User: The target is an archaeal HTH arsR-type domain-containing protein.

Target sequence: MAIIGSAKKELLEAIGREPSHGYELSERVGISKSSVYDHLGDLFESDLVKFKKRGRRKVYELTDKGEKLLEALE

Starting antibody Fv, numbered sequentially along each chain: VH: QVQLLESGAVLARPGTSVKISCKASGFTFTGDSMHWVKQRPGQGLEWIGGNEPDDGDPMYDPKFQGRVTITADTSTSTVFMELSSLRSEDTAVYYCARERFAGLPYWGQGTLVTVSS VL: DIQMTQSPSSLSASVGDRVTITCKASQDIDDLLSWYQQKPEKAPKSLIYYASRLADGVPSRFSGSGSGTDYTLTISSLQPEDFATYYCLQDYTLPYTFGGGTKVEIK

Folding the sequences together gives this model.
């Protein structure tokens, strides 16, 4: 069974509830912006998070894999 | 290893079109954007546009809207840029680049397009 | 559209010097600012992303800082291989825009 850190789990949960811009995640999860970007990098490399352009800006969303992982952790 | 390999140099006449390619390897062609960047001789970098590989919708700088077409073929992991109605100021090196969650960490080697009469 | 004002446009420096290059955005770009190094006839190379994150394989003498509208690339002790042109890029909002570039030349 894979172990995921609490900050990464909180980010996955936050993104799963609502796709978000990066700076919003810092406020929603209560961790520093620099920590959010470190975790997003790891989540992106693990294919748990992707981004899309909505209008003219990036928005982060869960991949199918990210959704399945979050379901398994609940 | 991520690699972006662009098509070879092109010599074209004014008023014609050119289509250049960028083949990606070493990554899954999903969840990222591919972009094209222009650099005239001795000049800076200028973003042209990009596309999302899996949904296919291109985005362009308004300065290039109407003359540039960016497409992708996910089955071959290749993106294309077609530039029409060529003029002398289109002489430039054209780079493809892969966007990650931030920035453009991976670049092709560049394709020189020369437009001369 | 976001304008990126990069300064200086060129500078001369000696090996061992501390070099500072700035980019100013016309609006807040939420740290979505990256830095690239380009040597003649070569593709740009990523140095910094998210304003301050060092790209893989980039020497620690390179650092990025700043927030909001004001961003800085610093080379703490310039080396012979660092003579190049440097660009910033904002990827906060489309269209993405580069700074005008800073050419770092040997003094």
């Amino acid at each position: 069974m894979a172990i995921i850190g609490s900050a990464k789990k909180e980010l996955l949960e936050a993104i799963g509830r609502e796709p978000s811009h990066g700076y919003e995640l810092s406020e929603r999860v209560g961790i520093s912006k620099s920590s959010v970007y470190d975790h997003l990098g790891d989540l992106f490399e693990s294919d748990l998070v992707k981004f899309k352009k909505r209008g003219r800006r990036k928005v982060y969303e869960l991949t199918d894999k990210g959704e399945k992982l979050l379901e398994a952790l609940e | 290893q991520v690699q972006l390999l662009e098509s070879g140099a092109v010599l074209a006449r004014p008023g014609t079109s050119v289509k250049i390619s960028c083949k990606a390897s070493g990554f899954t062609f999903t969840g990222d954007s591919m972009h094209w960047v222009k650099q005239r001789p001795g000049q800076g970098l200028e973003w042209i546009g990009g596309n999302e590989p899996d949904d296919g919708d291109p985005m362009y700088d308004p300065k290039f809207q109407g003359r540039v077409t960016i497409t992708a073929d996910t089955s071959t992991s290749t993106v294309f840029m077609e530039l029409s109605s060529l003029r002398s100021e289109d002489t430039a090196v054209y780079y493809c680049a892969r966007e990650r969650f931030a920035g453009l960490p991976y670049w092709g080697q560049g394709t020189l397009v020369t437009v001369s009469s | 559209d976001i304008q990126m004002t990069q300064s200086p446009s060129s500078l001369s420096a000696s090996v061992g010097d501390r070099v500072t290059i700035t980019c100013k955005a016309s609006q807040d770009i939420d740290d979505l600012l990256s830095w690239y190094q380009q040597k003649p006839e070569k593709a740009p190379k990523s140095l910094i992303y998210y304003a301050s994150r060092l790209a893989d394989g980039v020497p620690s003498r390179f650092s990025g800082s700043g927030s909001g509208t004001d961003y800085t690339l610093t080379i703490s002790s310039l080396q012979p291989e660092d003579f190049a042109t440097y660009y910033c890029l904002q990827d906060y909002t489309l269209p993405y825009t580069f700074g005008g570039g800073t050419k770092v030349e040997i003094k």

All structures and binding outcomes here are predictions, with nothing measured.

Which way does VL Asp91→Gly shift affinity?

Expert: Sharply downward, the predictions say. In CDR-L3, Asp91 packs against target Lys58 and forms a salt bridge with it. Glycine can do neither, and no reliable binding pose emerges.

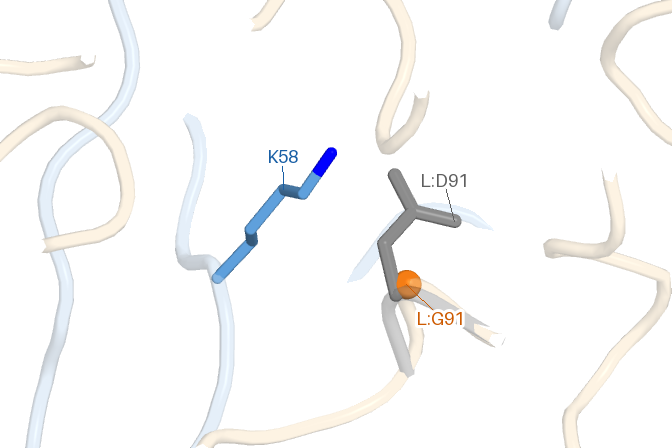
VL Asp91→Gly overlaid on the earlier pose by target Lys58, with the old side chain gray, the new orange and the target blue. These views use one predicted model apiece and draw its polar contacts as dashes; some don't hold up in repeat predictions, and the text doesn't count them.

User: Does VH Phe101→Met bind better or worse than the working design?

Expert: About the same, as modelled, so phenylalanine stays. Methionine preserves this CDR-H3 position's packing on target Gly41, Phe44 and Tyr60 and its backbone hydrogen bond to Lys58, and adds Leu40. An aromatic ring seems dispensable.

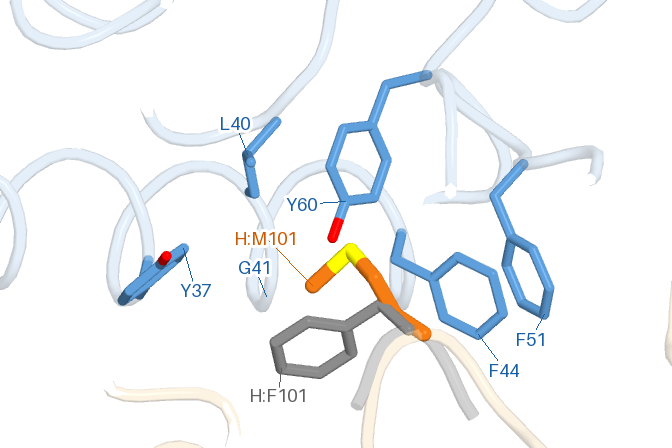
VH Phe101→Met among target Leu40, Gly41, Phe44 and Tyr60.

User: Should VH Glu99→Lys weaken binding?

Expert: Yes, predicted binding is far worse, with no dependable pose. Glu99 in CDR-H3 rests on target Phe51 and pairs with both Lys53 and Lys58. Lysine probably turns that attraction into repulsion.

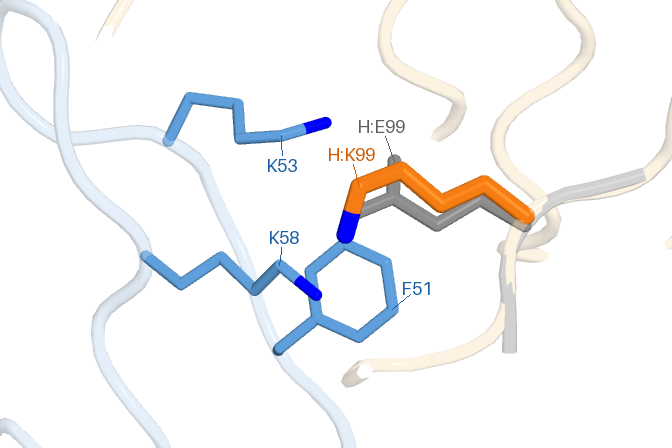
VH Glu99→Lys overlaid on the earlier pose by target Phe51, Lys53 and Lys58.

User: Is VL Leu32→Met a step backward?

Expert: No, it is a predicted step forward and joins the working design. Leu32 in CDR-L1 makes no consistent contact, whereas methionine packs against target Tyr37 and Lys58, probably thanks to its longer reach.

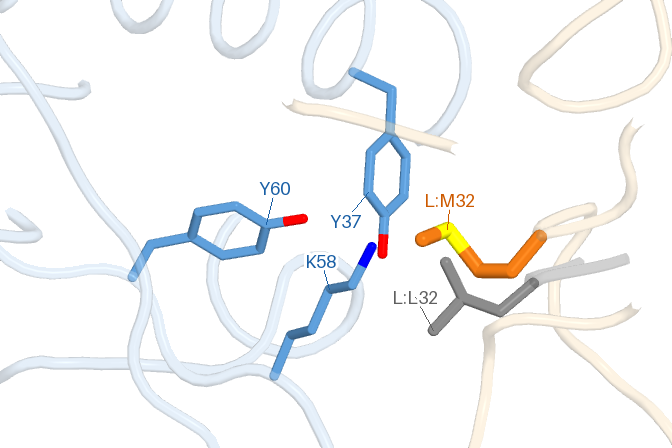
VL Leu32→Met near target Tyr37, Lys58 and Tyr60.

User: Where does VL Leu94→Asn send affinity?

Expert: Steeply down in the model. Leu94 in CDR-L3 packs on target Lys53 and Arg56, and its backbone makes two hydrogen bonds to Arg56. Polar asparagine loses the packing and the backbone-to-backbone bond, while VH Phe101 loses touch with target Leu40.

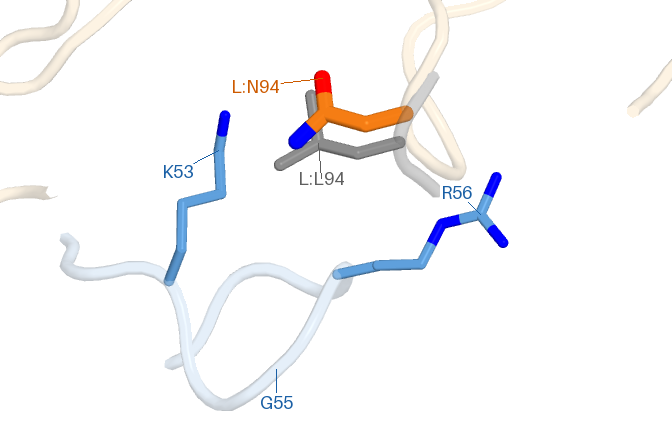
VL Leu94→Asn beside target Lys53, Gly55 and Arg56.

User: Is VL Leu94→Thr better or worse than the working design?

Expert: Worse, by prediction. Threonine keeps both hydrogen bonds and the packing on target Lys53, but no longer packs on Arg56. Leucine's larger hydrophobic side chain apparently covers the nonpolar stems of both residues.

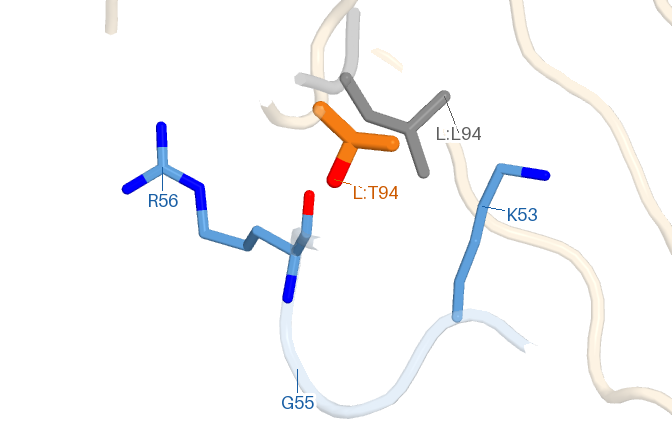
VL Leu94→Thr beside target Lys53, Gly55 and Arg56.

User: Should VH Phe101→Val bind less well?

Expert: Yes, weaker binding is expected. In the working design, phenylalanine touches target Tyr37, Leu40, Gly41, Phe44 and Tyr60. Valine keeps the backbone bond to Lys58 but misses both tyrosines, suggesting that it underfills this patch.

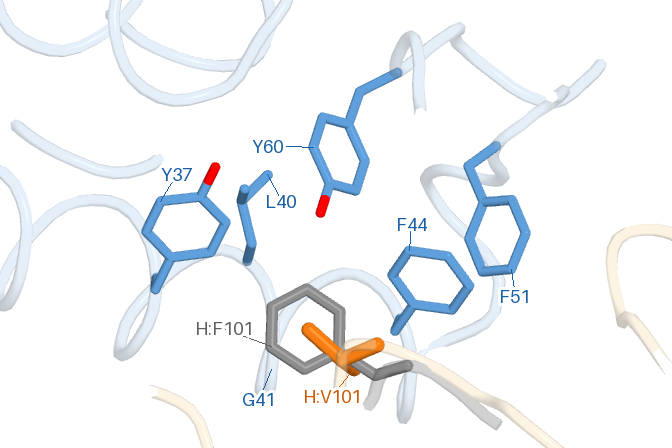
VH Phe101→Val among target Tyr37, Leu40, Phe44 and Tyr60.

User: Would VL Arg53→Phe set the binder back?

Expert: Yes, a long way in the predictions, which settle on no convincing pose. Arg53 in CDR-L2 forms a salt bridge with Asp38 on a target helix, and an uncharged ring cannot replace it.

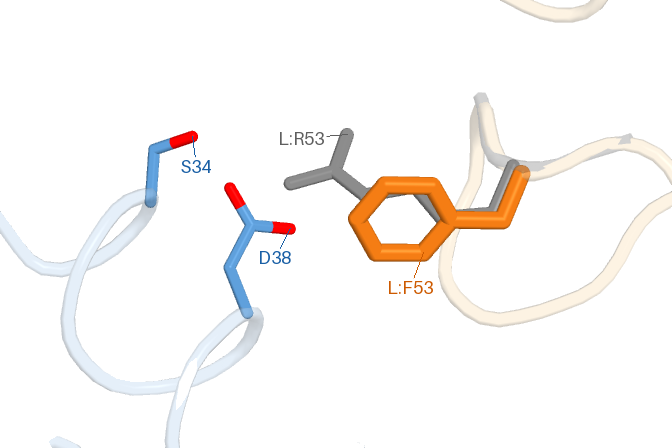
VL Arg53→Phe overlaid on the earlier pose by target Ser34 and Asp38.

User: How does affinity move with VL Tyr96→Ser?

Expert: It likely drops sharply, and the complex cannot be placed with confidence. Tyr96 in CDR-L3 packs against target Lys53 and hydrogen-bonds to it. Serine retains a hydroxyl but is probably too short for either role.

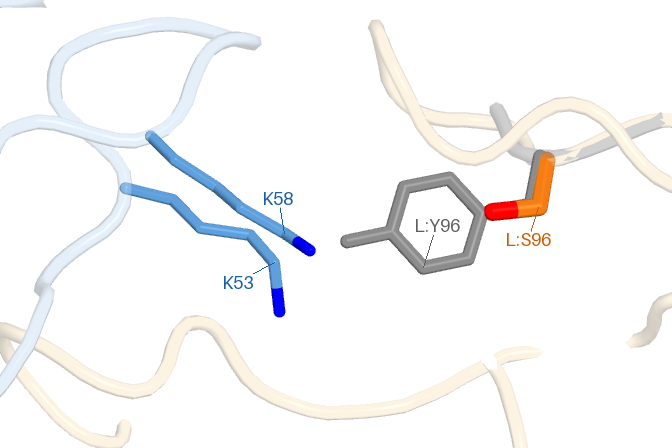
VL Tyr96→Ser overlaid on the earlier pose by target Lys53 and Lys58.

User: Does VH Phe101→Pro bind better or worse?

Expert: Better, as computed, and it is carried forward. Proline gives up target Tyr37 but gains Phe51, keeping Leu40, Gly41, Phe44, Tyr60 and the backbone bond to Lys58. Like methionine and unlike valine, it touches Tyr60, so fit may matter more than size. Its ring may also stiffen the loop.

Elsewhere, VH Thr28 gains a hydrogen bond and packing with target Asp47, and VH Asp32 pairs with target Lys52, while VL Met32 loses target Lys58.

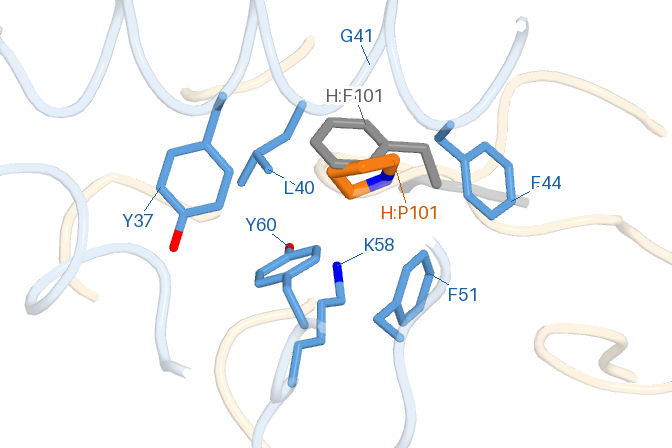
VH Phe101→Pro among target Leu40, Phe44, Phe51 and Tyr60.

User: Should VH Arg100→Val bind worse than this working design?

Expert: No, it is predicted to bind better, and it is kept. Arg100 in CDR-H3 contacts target Gly41, Phe44 and Glu45, with a hydrogen bond to the first and a salt bridge to the last. Valine retains only the Phe44 packing and a backbone bond to Lys58, and the salt bridge between VH Asp32 and target Lys52 disappears. These losses do not explain the gain, though a compact hydrophobic residue may suit Phe44.

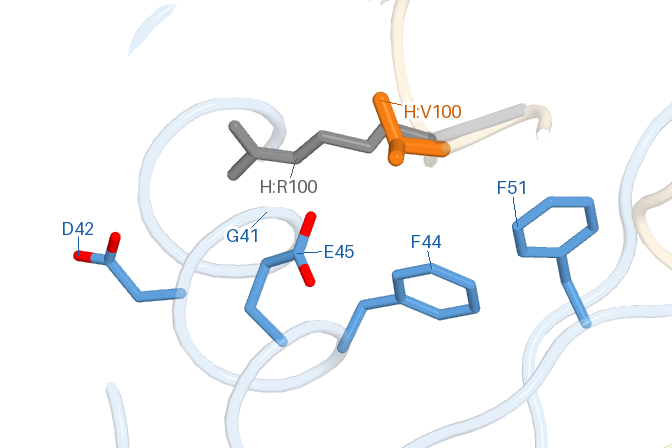
VH Arg100→Val near target Gly41, Phe44 and Glu45.

User: Is VH Glu99→Leu a backward step?

Expert: Yes, a large one in the model. Both salt bridges to target Lys53 and Lys58 vanish, and the antibody adopts another pose, with leucine against Arg54. Together with the lysine substitution, this suggests the position needs negative charge.

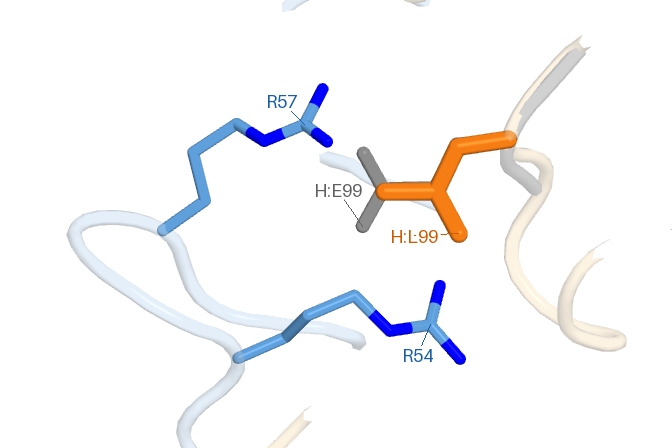
VH Glu99→Leu by target Arg54 and Arg57, with the old binder overlaid on the new pose.

User: In which direction does VH Glu52→Asp push affinity?

Expert: Neither; it is likely unchanged, and glutamate stays. Glu52 in CDR-H2 packs and forms a salt bridge with target Lys53, which the shorter aspartate only grazes. That bridge seems secondary, perhaps because VH Glu99 pairs with the same lysine.

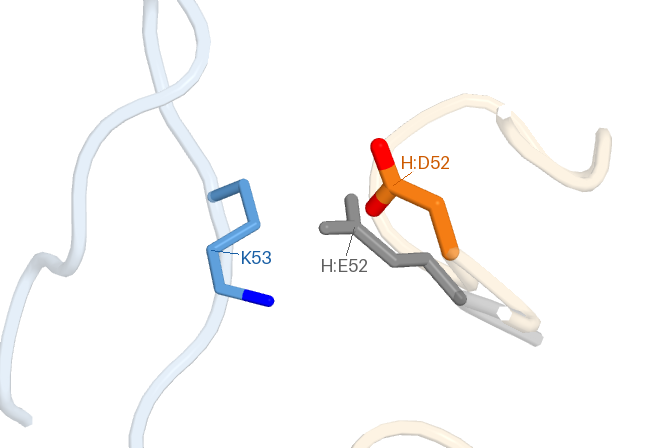
VH Glu52→Asp beside target Lys53.

User: Is binding better or worse with VL Tyr50→Gln?

Expert: Worse, in the predictions. Tyr50 in CDR-L2 lies across target Lys33, Ser34 and Tyr37, while glutamine touches only Tyr37. VH Thr28 also loses its hydrogen bond to target Asp47. The broad ring seems to cover this helix better.

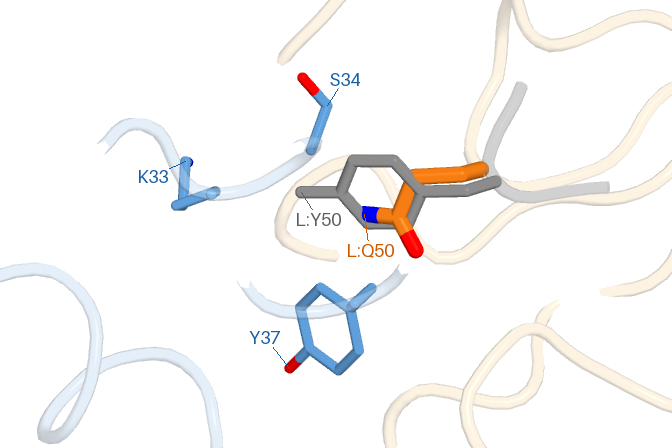
VL Tyr50→Gln against target Lys33, Ser34 and Tyr37.

User: Should VL Tyr96→Arg weaken binding?

Expert: Yes, it is expected to bind far worse. Tyr96 now only brushes target Lys53 and Lys58, but arginine brings a positive charge close to Lys53, probably repelling it. VH Glu99 loses its salt bridge to that lysine, VH Glu52 its packing there, and VH Tyr106 its hydrogen bond to target Glu45. New packing on target Phe51 and Ser34 does not compensate.

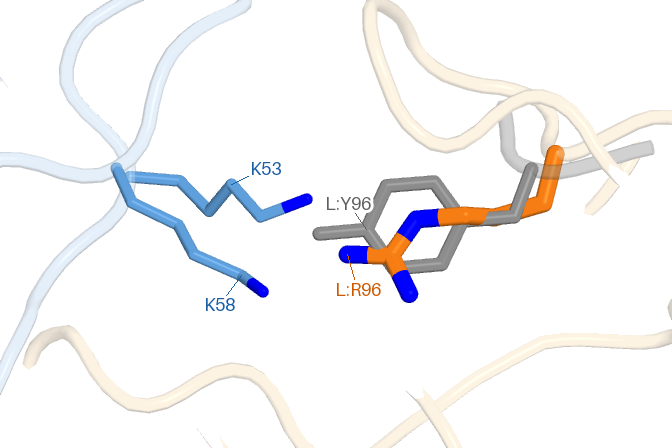
VL Tyr96→Arg near target Lys53 and Lys58.

User: Does VL Thr93→Ile lose ground?

Expert: Yes, predicted binding falls steeply, leaving no trustworthy pose. Thr93 in CDR-L3 hydrogen-bonds to the backbone of target Arg56. Isoleucine is similarly branched but lacks the hydroxyl that probably makes this bond.

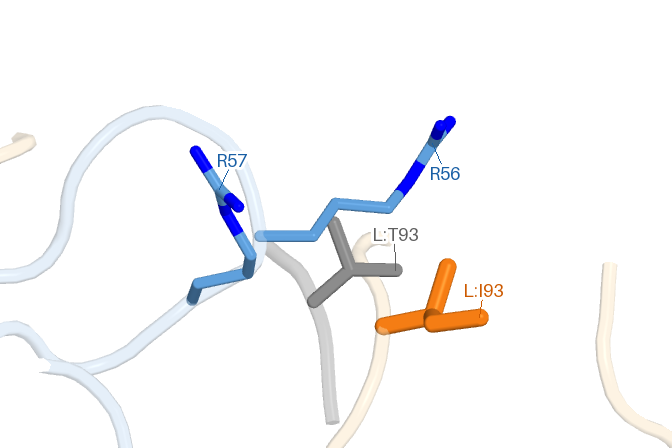
VL Thr93→Ile near target Arg56 and Arg57.

User: Which way does VL Tyr50→Glu take affinity?

Expert: Far downward, as modelled, with no credible pose. Glutamate removes the ring covering target Lys33, Ser34 and Tyr37. Since neutral glutamine costs less, repulsion from nearby target Asp38 may add to the damage.

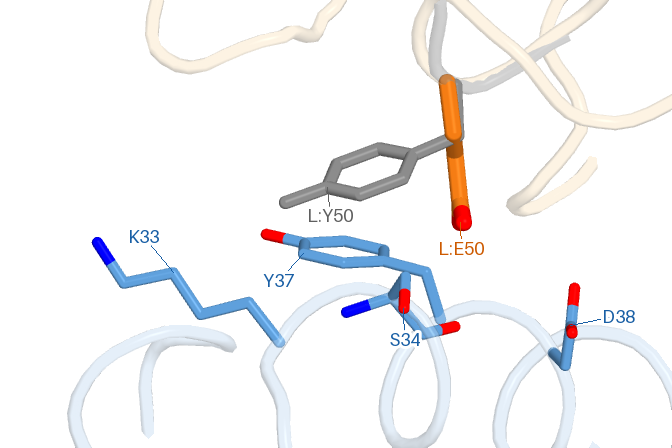
VL Tyr50→Glu overlaid on the earlier pose by target Lys33, Ser34, Tyr37 and Asp38.

User: Does VL Leu94→Pro bind better or worse?

Expert: Far worse, by prediction. The pose changes, and proline touches only target Gly55, losing leucine's packing on Lys53 and Arg56 and both hydrogen bonds. Proline has no backbone NH to donate, which may help explain the shift.

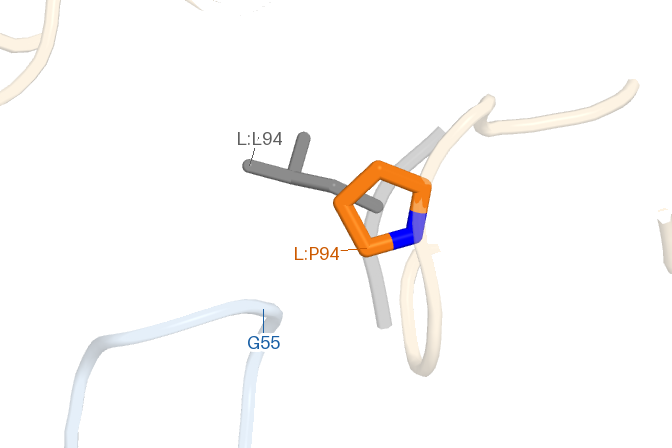
VL Leu94→Pro by target Gly55, with the old binder overlaid on the new pose.

User: Which design is best overall?

Expert: The one combining VL Leu32→Met, VH Phe101→Pro and VH Arg100→Val. It is predicted to bind far better than the start, with a confidently modelled interface.

Final sequence: VH: QVQLLESGAVLARPGTSVKISCKASGFTFTGDSMHWVKQRPGQGLEWIGGNEPDDGDPMYDPKFQGRVTITADTSTSTVFMELSSLRSEDTAVYYCAREVPAGLPYWGQGTLVTVSS VL: DIQMTQSPSSLSASVGDRVTITCKASQDIDDMLSWYQQKPEKAPKSLIYYASRLADGVPSRFSGSGSGTDYTLTISSLQPEDFATYYCLQDYTLPYTFGGGTKVEIK

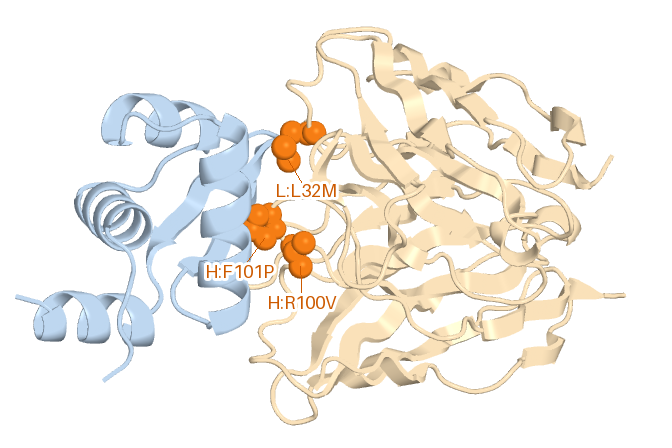
The final complex, with the target pale blue, the binder pale orange and the substituted side chains as orange spheres.

User: What does this target want from a binder?

Expert: The predictions favor acidic side chains facing the target's lysines: VH Glu99 for Lys53 and Lys58, and VL Asp91 for Lys58. VL Tyr96 suits the space beside them, while VH position 52 accepts either acid.

On the target's helical face, they favor compact nonpolar VH Val100 and Pro101 around Phe44, with proline also reaching Phe51 and Tyr60. Target Tyr37 is best served by flexible VL Met32 and aromatic VL Tyr50, and target Asp38 by positive VL Arg53. At target Arg56, they favor the hydroxyl of VL Thr93 and the hydrophobic side chain and backbone bonds of VL Leu94.

They argue against positive charge near target Lys53, removing the salt bridges of VH Glu99, VL Asp91 or VL Arg53, trading VL Tyr50 or Tyr96 for smaller polar residues, and placing a polar residue or proline at VL position 94.